Fitting a helical minibinder to a Par3/HAL N-terminal domain

This site poses a problem of mixed chemistry. The target, a eukaryotic Par3/HAL N-terminal domain-containing protein, presents aromatic and aliphatic side chains among charged groups and loops with exposed backbone. A binder has to cover the greasy parts without leaving the polar ones stranded. All structures and binding effects here are computed, not measured.

Target sequence: MKINVHLKEKTFSVSCGSGEQRVIWLAHVALARYDNNFGLELGVPKGLKTDDGEALDPEGIIHEVLEDGQHVWVVLKGFEVNPIKVSNN

Starting binder: MSYEEILEEIVFKMSLKELIEFLKVMKEYMEDFEEEAELIEELIDFLEEKIEEEESEEKVEKIKIKLAFFLKTMVDLLIKHGKGDFIEKILNR

Folding the sequences together gives this model.
Amino acid sequence: MKINVHLKEKTFSVSCGSGEQRVIWLAHVALARYDNNFGLELGVPKGLKTDDGEALDPEGIIHEVLEDGQHVWVVLKGFEVNPIKVSNN
Amino acid sequence: MSYEEILEEIVFKMSLKELIEFLKVMKEYMEDFEEEAELIEELIDFLEEKIEEEESEEKVEKIKIKLAFFLKTMVDLLIKHGKGDFIEKILNR
Repeated sequence: MKINVHLKEKTFSVSCGSGEQRVIWLAHVALARYDNNFGLELGVPKGLKTDDGEALDPEGIIHEVLEDGQHVWVVLKGFEVNPIKVSNN
Repeated sequence: MSYEEILEEIVFKMSLKELIEFLKVMKEYMEDFEEEAELIEELIDFLEEKIEEEESEEKVEKIKIKLAFFLKTMVDLLIKHGKGDFIEKILNR
């Protein structure tokens, strides 16, 4: 199956086989292919949403929550999502 | 300790060269996952380019943050298919 993944101004037709990957995987693929820099300057994805603006569960399974040819939009967190984990006593 | 916590610790302690070796091992477990294996190869090529390009410590940190999130999704797939032992293989090397 293929999903149309929107990232900023670009759209990627992402092949996901039988769709057993998690929804957030689509965002990682789009970021990886966004530019020649693996999307490094864009940070990390928060998740994906539908054209209605509904947020998808990023841990959901693609074939269970999306249909072949469906359009989704990447939501980015930037690099602030995992601040430095500090173990304090 | 969850595999997610182990991955974060591994990624932040590894050099980019060590991360390439980690990705190569993980790719061996991805023979049945063509789309994921292709993406891992692209990531290996990207990291090899960044080693050649002299990266600042700031850029290395950003790369590692992205890798941790990326690898989480790949490891979840491997665990779902009973292949989670690859992480222990890497940790013992």

The 93-residue binder meets the target mainly through helices 3 and 4. Every edit is to the binder, and each mutant is compared with the parent sequence, the best design up to that point.

What is the binding consequence of Glu35Arg + Glu36Val? On helix 3, Glu35 rests against target Ser15 and Trp25, while Glu36 touches Trp25 and hydrogen-bonds to target Gln21.

Result: Greatly reduced predicted binding. The mutant has no reliable docked position, so its contacts cannot be read. Removing two acids near the target's arginines may be responsible.

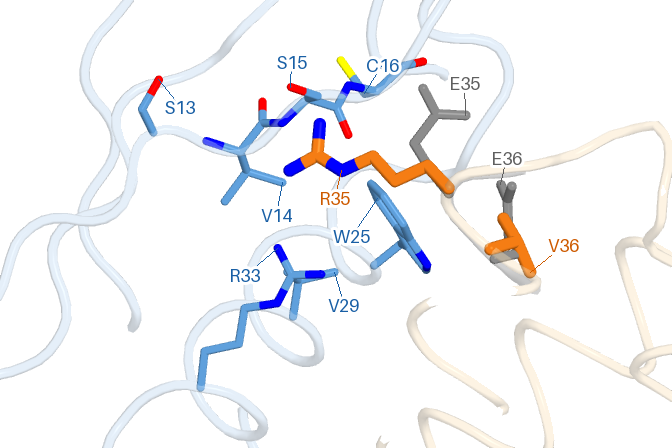
Glu35Arg + Glu36Val overlaid on the parent's pose near target Ser15, Trp25 and Arg33, with old side chains gray, new ones orange and target residues blue. These views use one predicted model apiece and draw its polar contacts as dashes; a bond that most other predictions lack is treated as absent in the text.

Does Glu36Thr + Lys66Arg + Lys80Arg push affinity up or down? Glu36 contacts target Gln21 and Trp25. On helix 4, Lys66 hydrogen-bonds to the backbone of target Gly39 and Gly43, and Lys80 to that of Glu20.

Result: Up, by prediction, and this becomes the parent sequence. Thr36 only grazes its neighbours, and Arg80 keeps its backbone bond. Arg66 adds a bond to the target's Phe38 backbone and lies against Leu31. Its broad guanidinium group plausibly suits a loop offering several carbonyls.

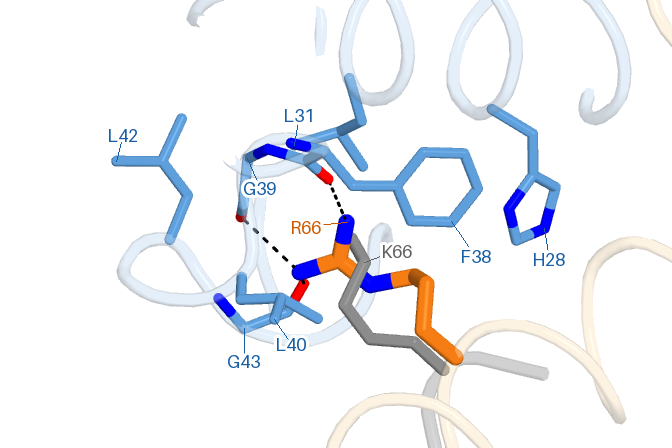
Lys66Arg beside target Leu31, Phe38, Gly39 and Gly43.

How would binding shift with Leu43Met + Phe69Pro + Thr73Glu + Asp76Asn? Leu43 touches target Phe38. Along helix 4, Phe69 touches target Val44, Thr73 touches Trp25, and Asp76 forms a salt bridge with Arg22.

Result: It is predicted to strengthen, and all four edits are kept. Met43 stays on target Phe38, and Pro69 meets His28. Glu73 takes over the Arg22 bridge and leans on Ile24, while Asn76 still touches Arg22. The acid may be better placed at 73, though no edit is isolated.

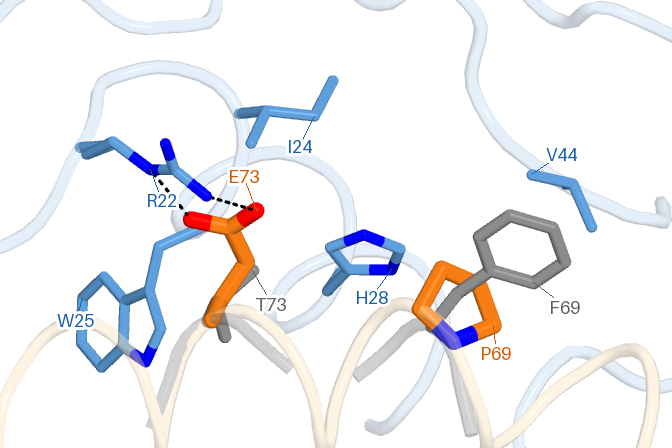
Thr73Glu and Phe69Pro near target Arg22, Ile24, His28 and Val44.

Does Met1Gln + Glu61Arg give stronger binding than the parent sequence? Neither Met1, at the chain's start, nor Glu61, on helix 4, has a lasting target contact.

Result: Yes, modelled binding is stronger, and both edits carry forward. Neither new residue engages the target. Binder Glu4 gains a salt bridge with target Arg22, but any link to the edits is indirect.

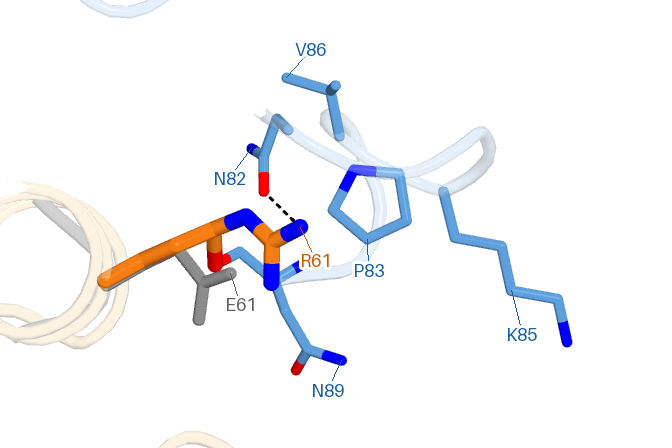
Glu61Arg near target Asn82 and Lys85, with the old binder overlaid on the new pose.

What does Glu42Leu + Glu49Asp + Arg61Tyr do to the interaction? On helix 3, Glu42 pairs with target Arg33 and Glu49 brushes Asn36. Arg61 has no steady partner.

Result: It loosens the predicted interaction sharply. Leu42 reaches target Phe38 but gives up the salt bridge, and Asp49 and Tyr61 make no steady contact. Binder Phe70 also loses target Trp25 and Val29. The extra hydrophobic contact seems a poor trade for the charge pair.

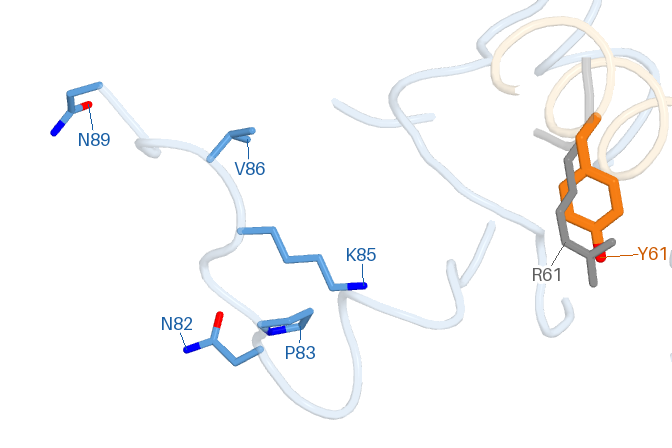
Arg61Tyr near target Asn82, Pro83 and Lys85.

True or false: with Arg80Gln + His81Asn, does the binder fall short of its parent? At the end of helix 4, Arg80 bonds to the backbone of target Glu20, and His81 rests on that residue.

Result: True, it is expected to bind less well. Gln80 only skims target Glu20 and Ile61, and Asn81 loses contact. The shorter side chains probably cannot hold this loop.

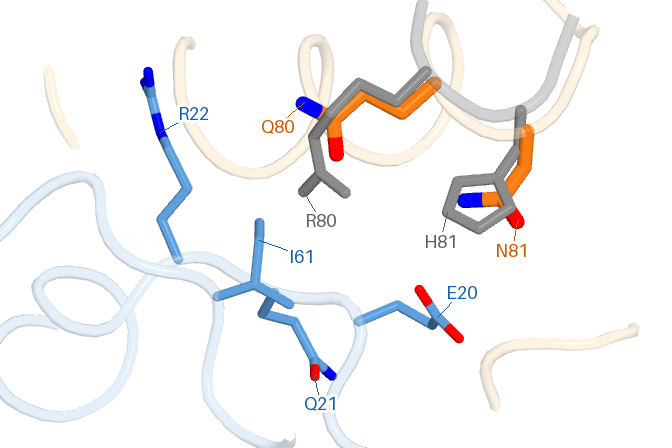
Arg80Gln + His81Asn near target Glu20 and Ile61.

What follows for binding from Ile63Arg + Glu73Ala? On helix 4, Ile63 sits against target Leu40, while Glu73 bridges to Arg22 and touches Ile24.

Result: Much weaker predicted binding, with no dependable pose. Putting a charge against a leucine and deleting a salt bridge could each do harm.

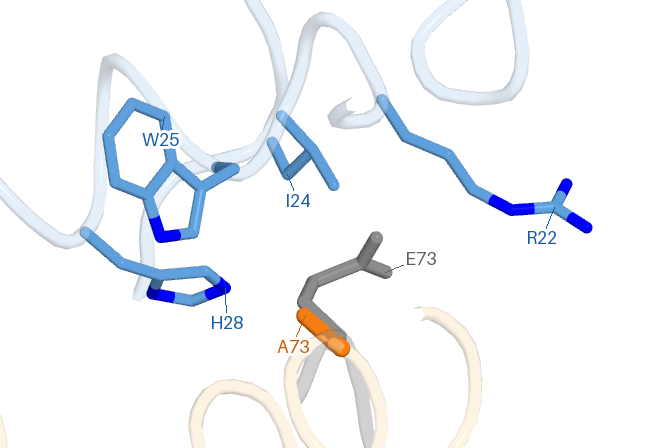
Glu73Ala near target Arg22 and Ile24.

Which way does Glu38Lys + Glu48Lys + His81Val + Lys83Arg move affinity? Glu38 on helix 3 grazes target Arg33, and His81 touches Glu20. Glu48 and Lys83, on helices 3 and 5, have no steady partners.

Result: Down, in the prediction. None of the new residues holds a target contact. As with Asn81, the histidine's contact with target Glu20 disappears, a possible common cause.

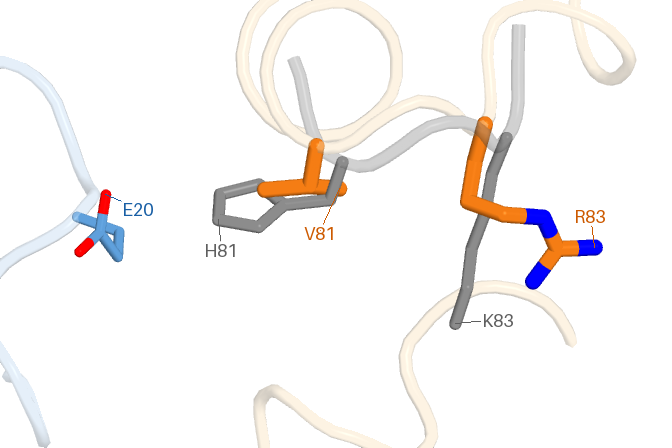
His81Val and Lys83Arg, shown with target Glu20.

How would binding respond to Thr36Asn + Leu39Trp? Thr36 skims target Gln21 and Trp25, while Leu39, one helical turn along, lies on Trp25 and Val29.

Result: It would likely weaken a great deal. Asn36 remains marginal, and Trp39 keeps the leucine's partners while adding target Arg33. The indole may be too bulky here, although the contacts alone do not explain the drop.

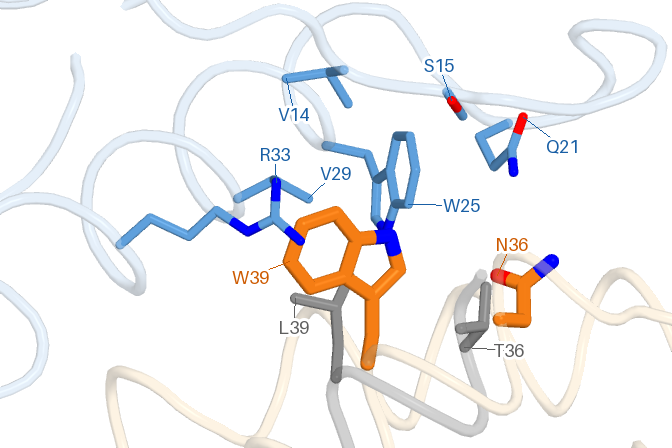
Leu39Trp and Thr36Asn near target Gln21, Trp25, Val29 and Arg33.

Does Met43Arg + Phe70Tyr outdo the parent sequence? Met43 touches target Phe38, and Phe70 on helix 4 sits among Trp25, His28, Val29 and Phe38.

Result: No, computed binding weakens greatly. The binder shifts, Arg43 bonds to the target's Ala32 backbone, and Tyr70 keeps only Val29. A charge and a hydroxyl are probably unwelcome in this largely hydrophobic patch.

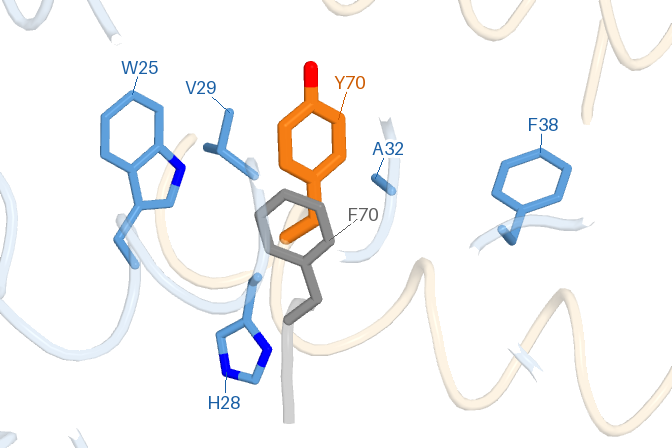
Phe70Tyr among target Trp25, His28, Val29 and Phe38.

What effect does Lys50Asn + Lys62Ile have on the interaction? Lys50 on helix 3 hydrogen-bonds to target Asn37, and Lys62 on helix 4 brushes Leu40.

Result: It loosens the modelled interaction. Ile62 settles onto target Leu40, but Asn50 no longer reaches Asn37. The new packing apparently fails to repay the lost bond.

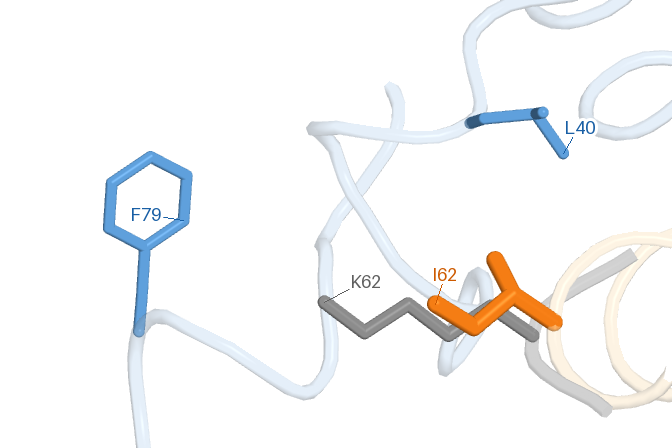
Lys62Ile beside target Leu40 and Phe79.

True or false: does Arg66Gln + Glu73Asp leave the binder behind its parent? Arg66 now hydrogen-bonds to target His28 and the Phe38 backbone and lies against Leu31 and Leu40. Glu73 contacts target Arg22 and Ile24.

Result: True, predicted binding is poorer. Gln66 still bonds to the target's loop backbone but loses His28 and Leu31. Asp73 keeps the salt bridge but swaps Ile24 for His28. Side-chain reach may matter at either position.

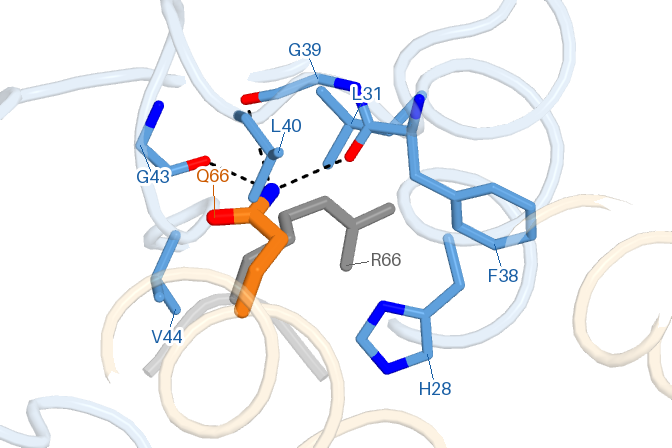
Arg66Gln near target His28, Leu31, Phe38 and Gly43.

What is the consequence of Phe70Ile + Asp85Lys for binding? Phe70 touches target Trp25, His28, Val29 and Phe38, while Asp85 on helix 5 has no steady contact.

Result: Enhanced predicted binding, making this the parent sequence. Ile70 keeps only target His28 and Phe38, and Lys85 stays unengaged. Binder Glu38 gains a salt bridge with target Arg33, and Arg66 packs against Phe38. The smaller side chain may let the helices seat better.

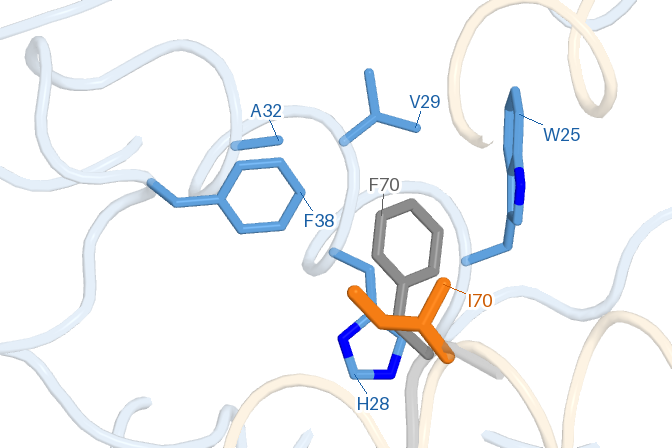
Phe70Ile among target Trp25, His28, Val29 and Phe38.

Does Glu49Lys + Gly84Lys raise or lower affinity? Glu49 lightly touches target Asn36, and Gly84 on helix 5 has no lasting partner.

Result: Predicted affinity rises, and both edits stay. Lys49 hydrogen-bonds to the target's Asn36 backbone, while Lys84 makes no steady contact. Unlike glutamate, lysine can donate a bond to a carbonyl, which may explain the gain.

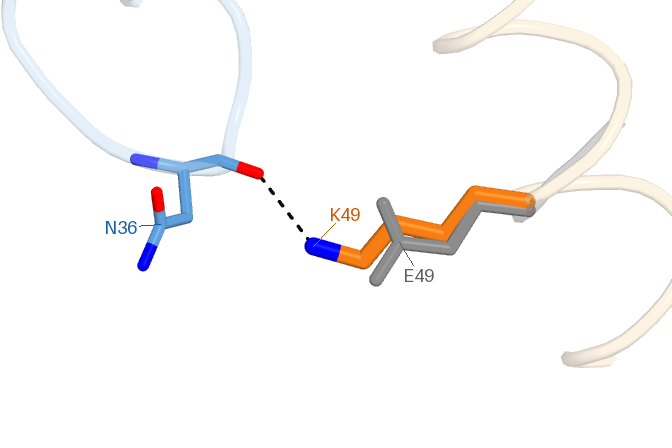
Glu49Lys beside target Asn36.

How would binding change with Glu35Arg + Thr36Val + Glu42Arg + Lys59Phe? Glu35 touches target Ser15, Cys16 and Trp25 and bonds to the Gly17 backbone, while Thr36 skims Gln21 and Trp25. Glu42 pairs with target Arg33, and Lys59 on helix 4 with Glu41.

Result: It is expected to weaken severely. The binder moves, Arg35 lands near the like-charged target Arg33, and Val36 and Phe59 are left without contacts. Arg42 finds the backbone of target Ala32 and Asp35, but both salt bridges are gone. Mismatched charge is a likely cause.

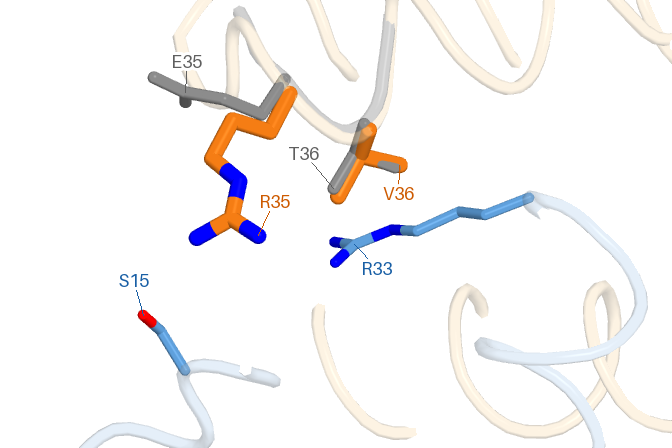
Glu35Arg and Thr36Val near target Ser15 and Arg33, with the old binder overlaid on the new pose.

Does Glu8Lys + Ile70Phe improve on the parent sequence? Glu8 on helix 1 has no steady contact, and Ile70 touches target His28 and Phe38.

Result: No, modelled binding is far weaker. Lys8 stays unengaged. Phe70 regains target Val29, but binder Glu38, Lys49 and Lys59 lose their polar links. This fits the idea that the ring disturbs seating, though Lys8 could contribute.

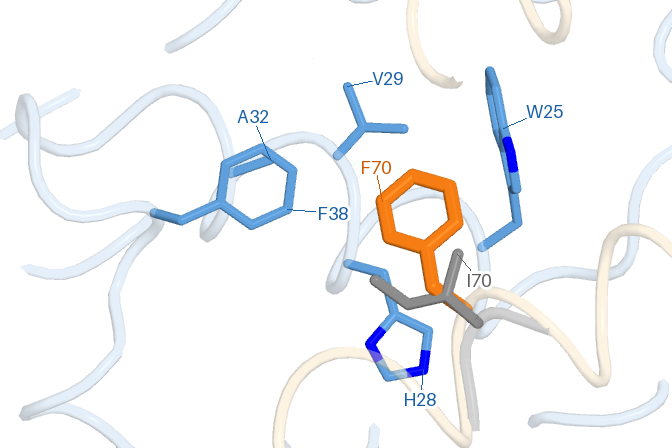
Ile70Phe beside target His28, Val29 and Phe38.

What does Phe46Val + Ile70Ala do to the interaction? Phe46 on helix 3 covers target Asn37 and Phe38, and Ile70 contacts His28 and Phe38.

Result: It loosens the predicted interaction markedly. Val46 touches target Asn36 and Phe38, and Ala70 keeps only His28. Shrinking both residues probably leaves the area around target Phe38 underfilled.

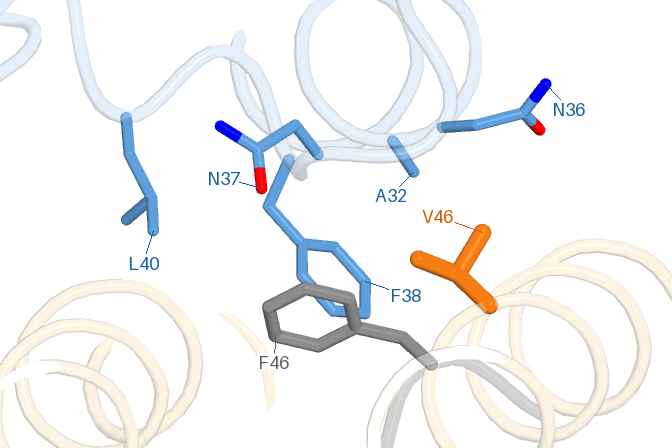
Phe46Val near target Asn36, Asn37 and Phe38.

True or false: with Phe22Leu + Glu38Lys, does the binder trail its parent? Phe22 on helix 2 has no steady target contact, and Glu38 forms a salt bridge with target Arg33.

Result: False, it is predicted to bind about as well, and the parent stays. Leu22 remains unengaged, and Lys38 sits near the like-charged Arg33. The bridge from 38 seems dispensable, perhaps because binder Glu42 also serves that arginine.

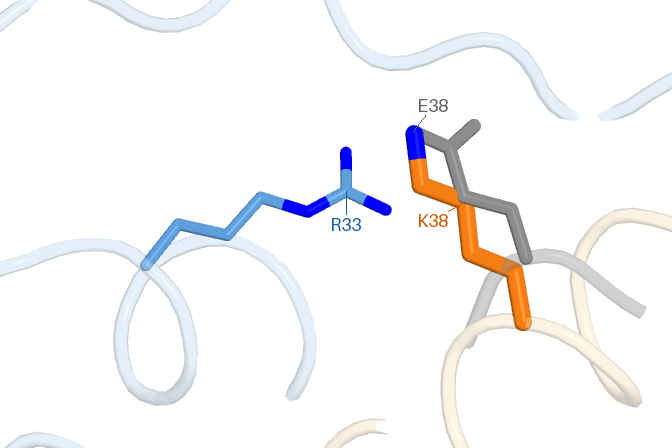
Glu38Lys beside target Arg33.

The best design overall is the mutant that introduced Glu49Lys + Gly84Lys. It is predicted to bind far better than the start, with a confidently modelled interface.

Final binder: QSYEEILEEIVFKMSLKELIEFLKVMKEYMEDFEETAELIEEMIDFLEKKIEEEESEEKVRKIKIRLAPILKEMVNLLIRHGKKKFIEKILNR

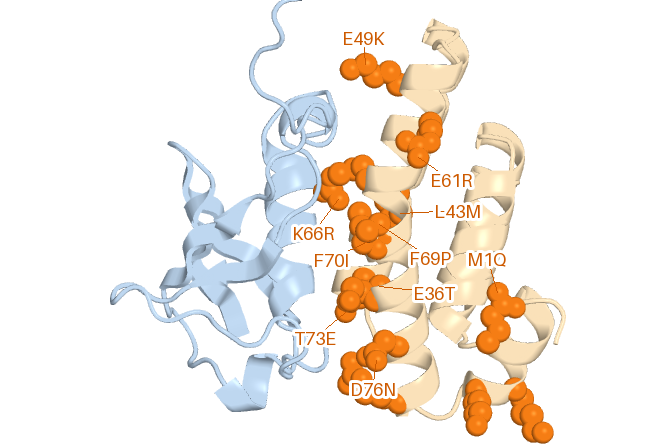
The final complex, target pale blue and binder pale orange, with side chains that differ from the start as orange spheres.

So what does this target want? Because edits came in groups, the lessons for single positions are inferences. The predictions favor a closely fitted hydrophobic centre: binder Leu39 on target Trp25 and Val29, Met43 and Phe46 on Phe38, Ile63 on Leu40, and a medium-sized Ile70 on His28 and Phe38.

Around it, they favor binder glutamates at 35 for the target's Ser15 to Gly17 strand, at 42 for Arg33 and at 73 for Arg22. Long basic side chains suit the target's polar rim: binder Lys49 for Asn36, Lys50 for Asn37, Lys59 for Glu41, Arg66 for His28 and the Phe38 backbone, and Arg80, alongside His81, for Glu20.

They disfavor arginine at binder positions 35, 42, 43 and 63, tryptophan at 39, aromatic rings or alanine at 70, and shorter side chains at 46, 50, 66, 73, 80 and 81.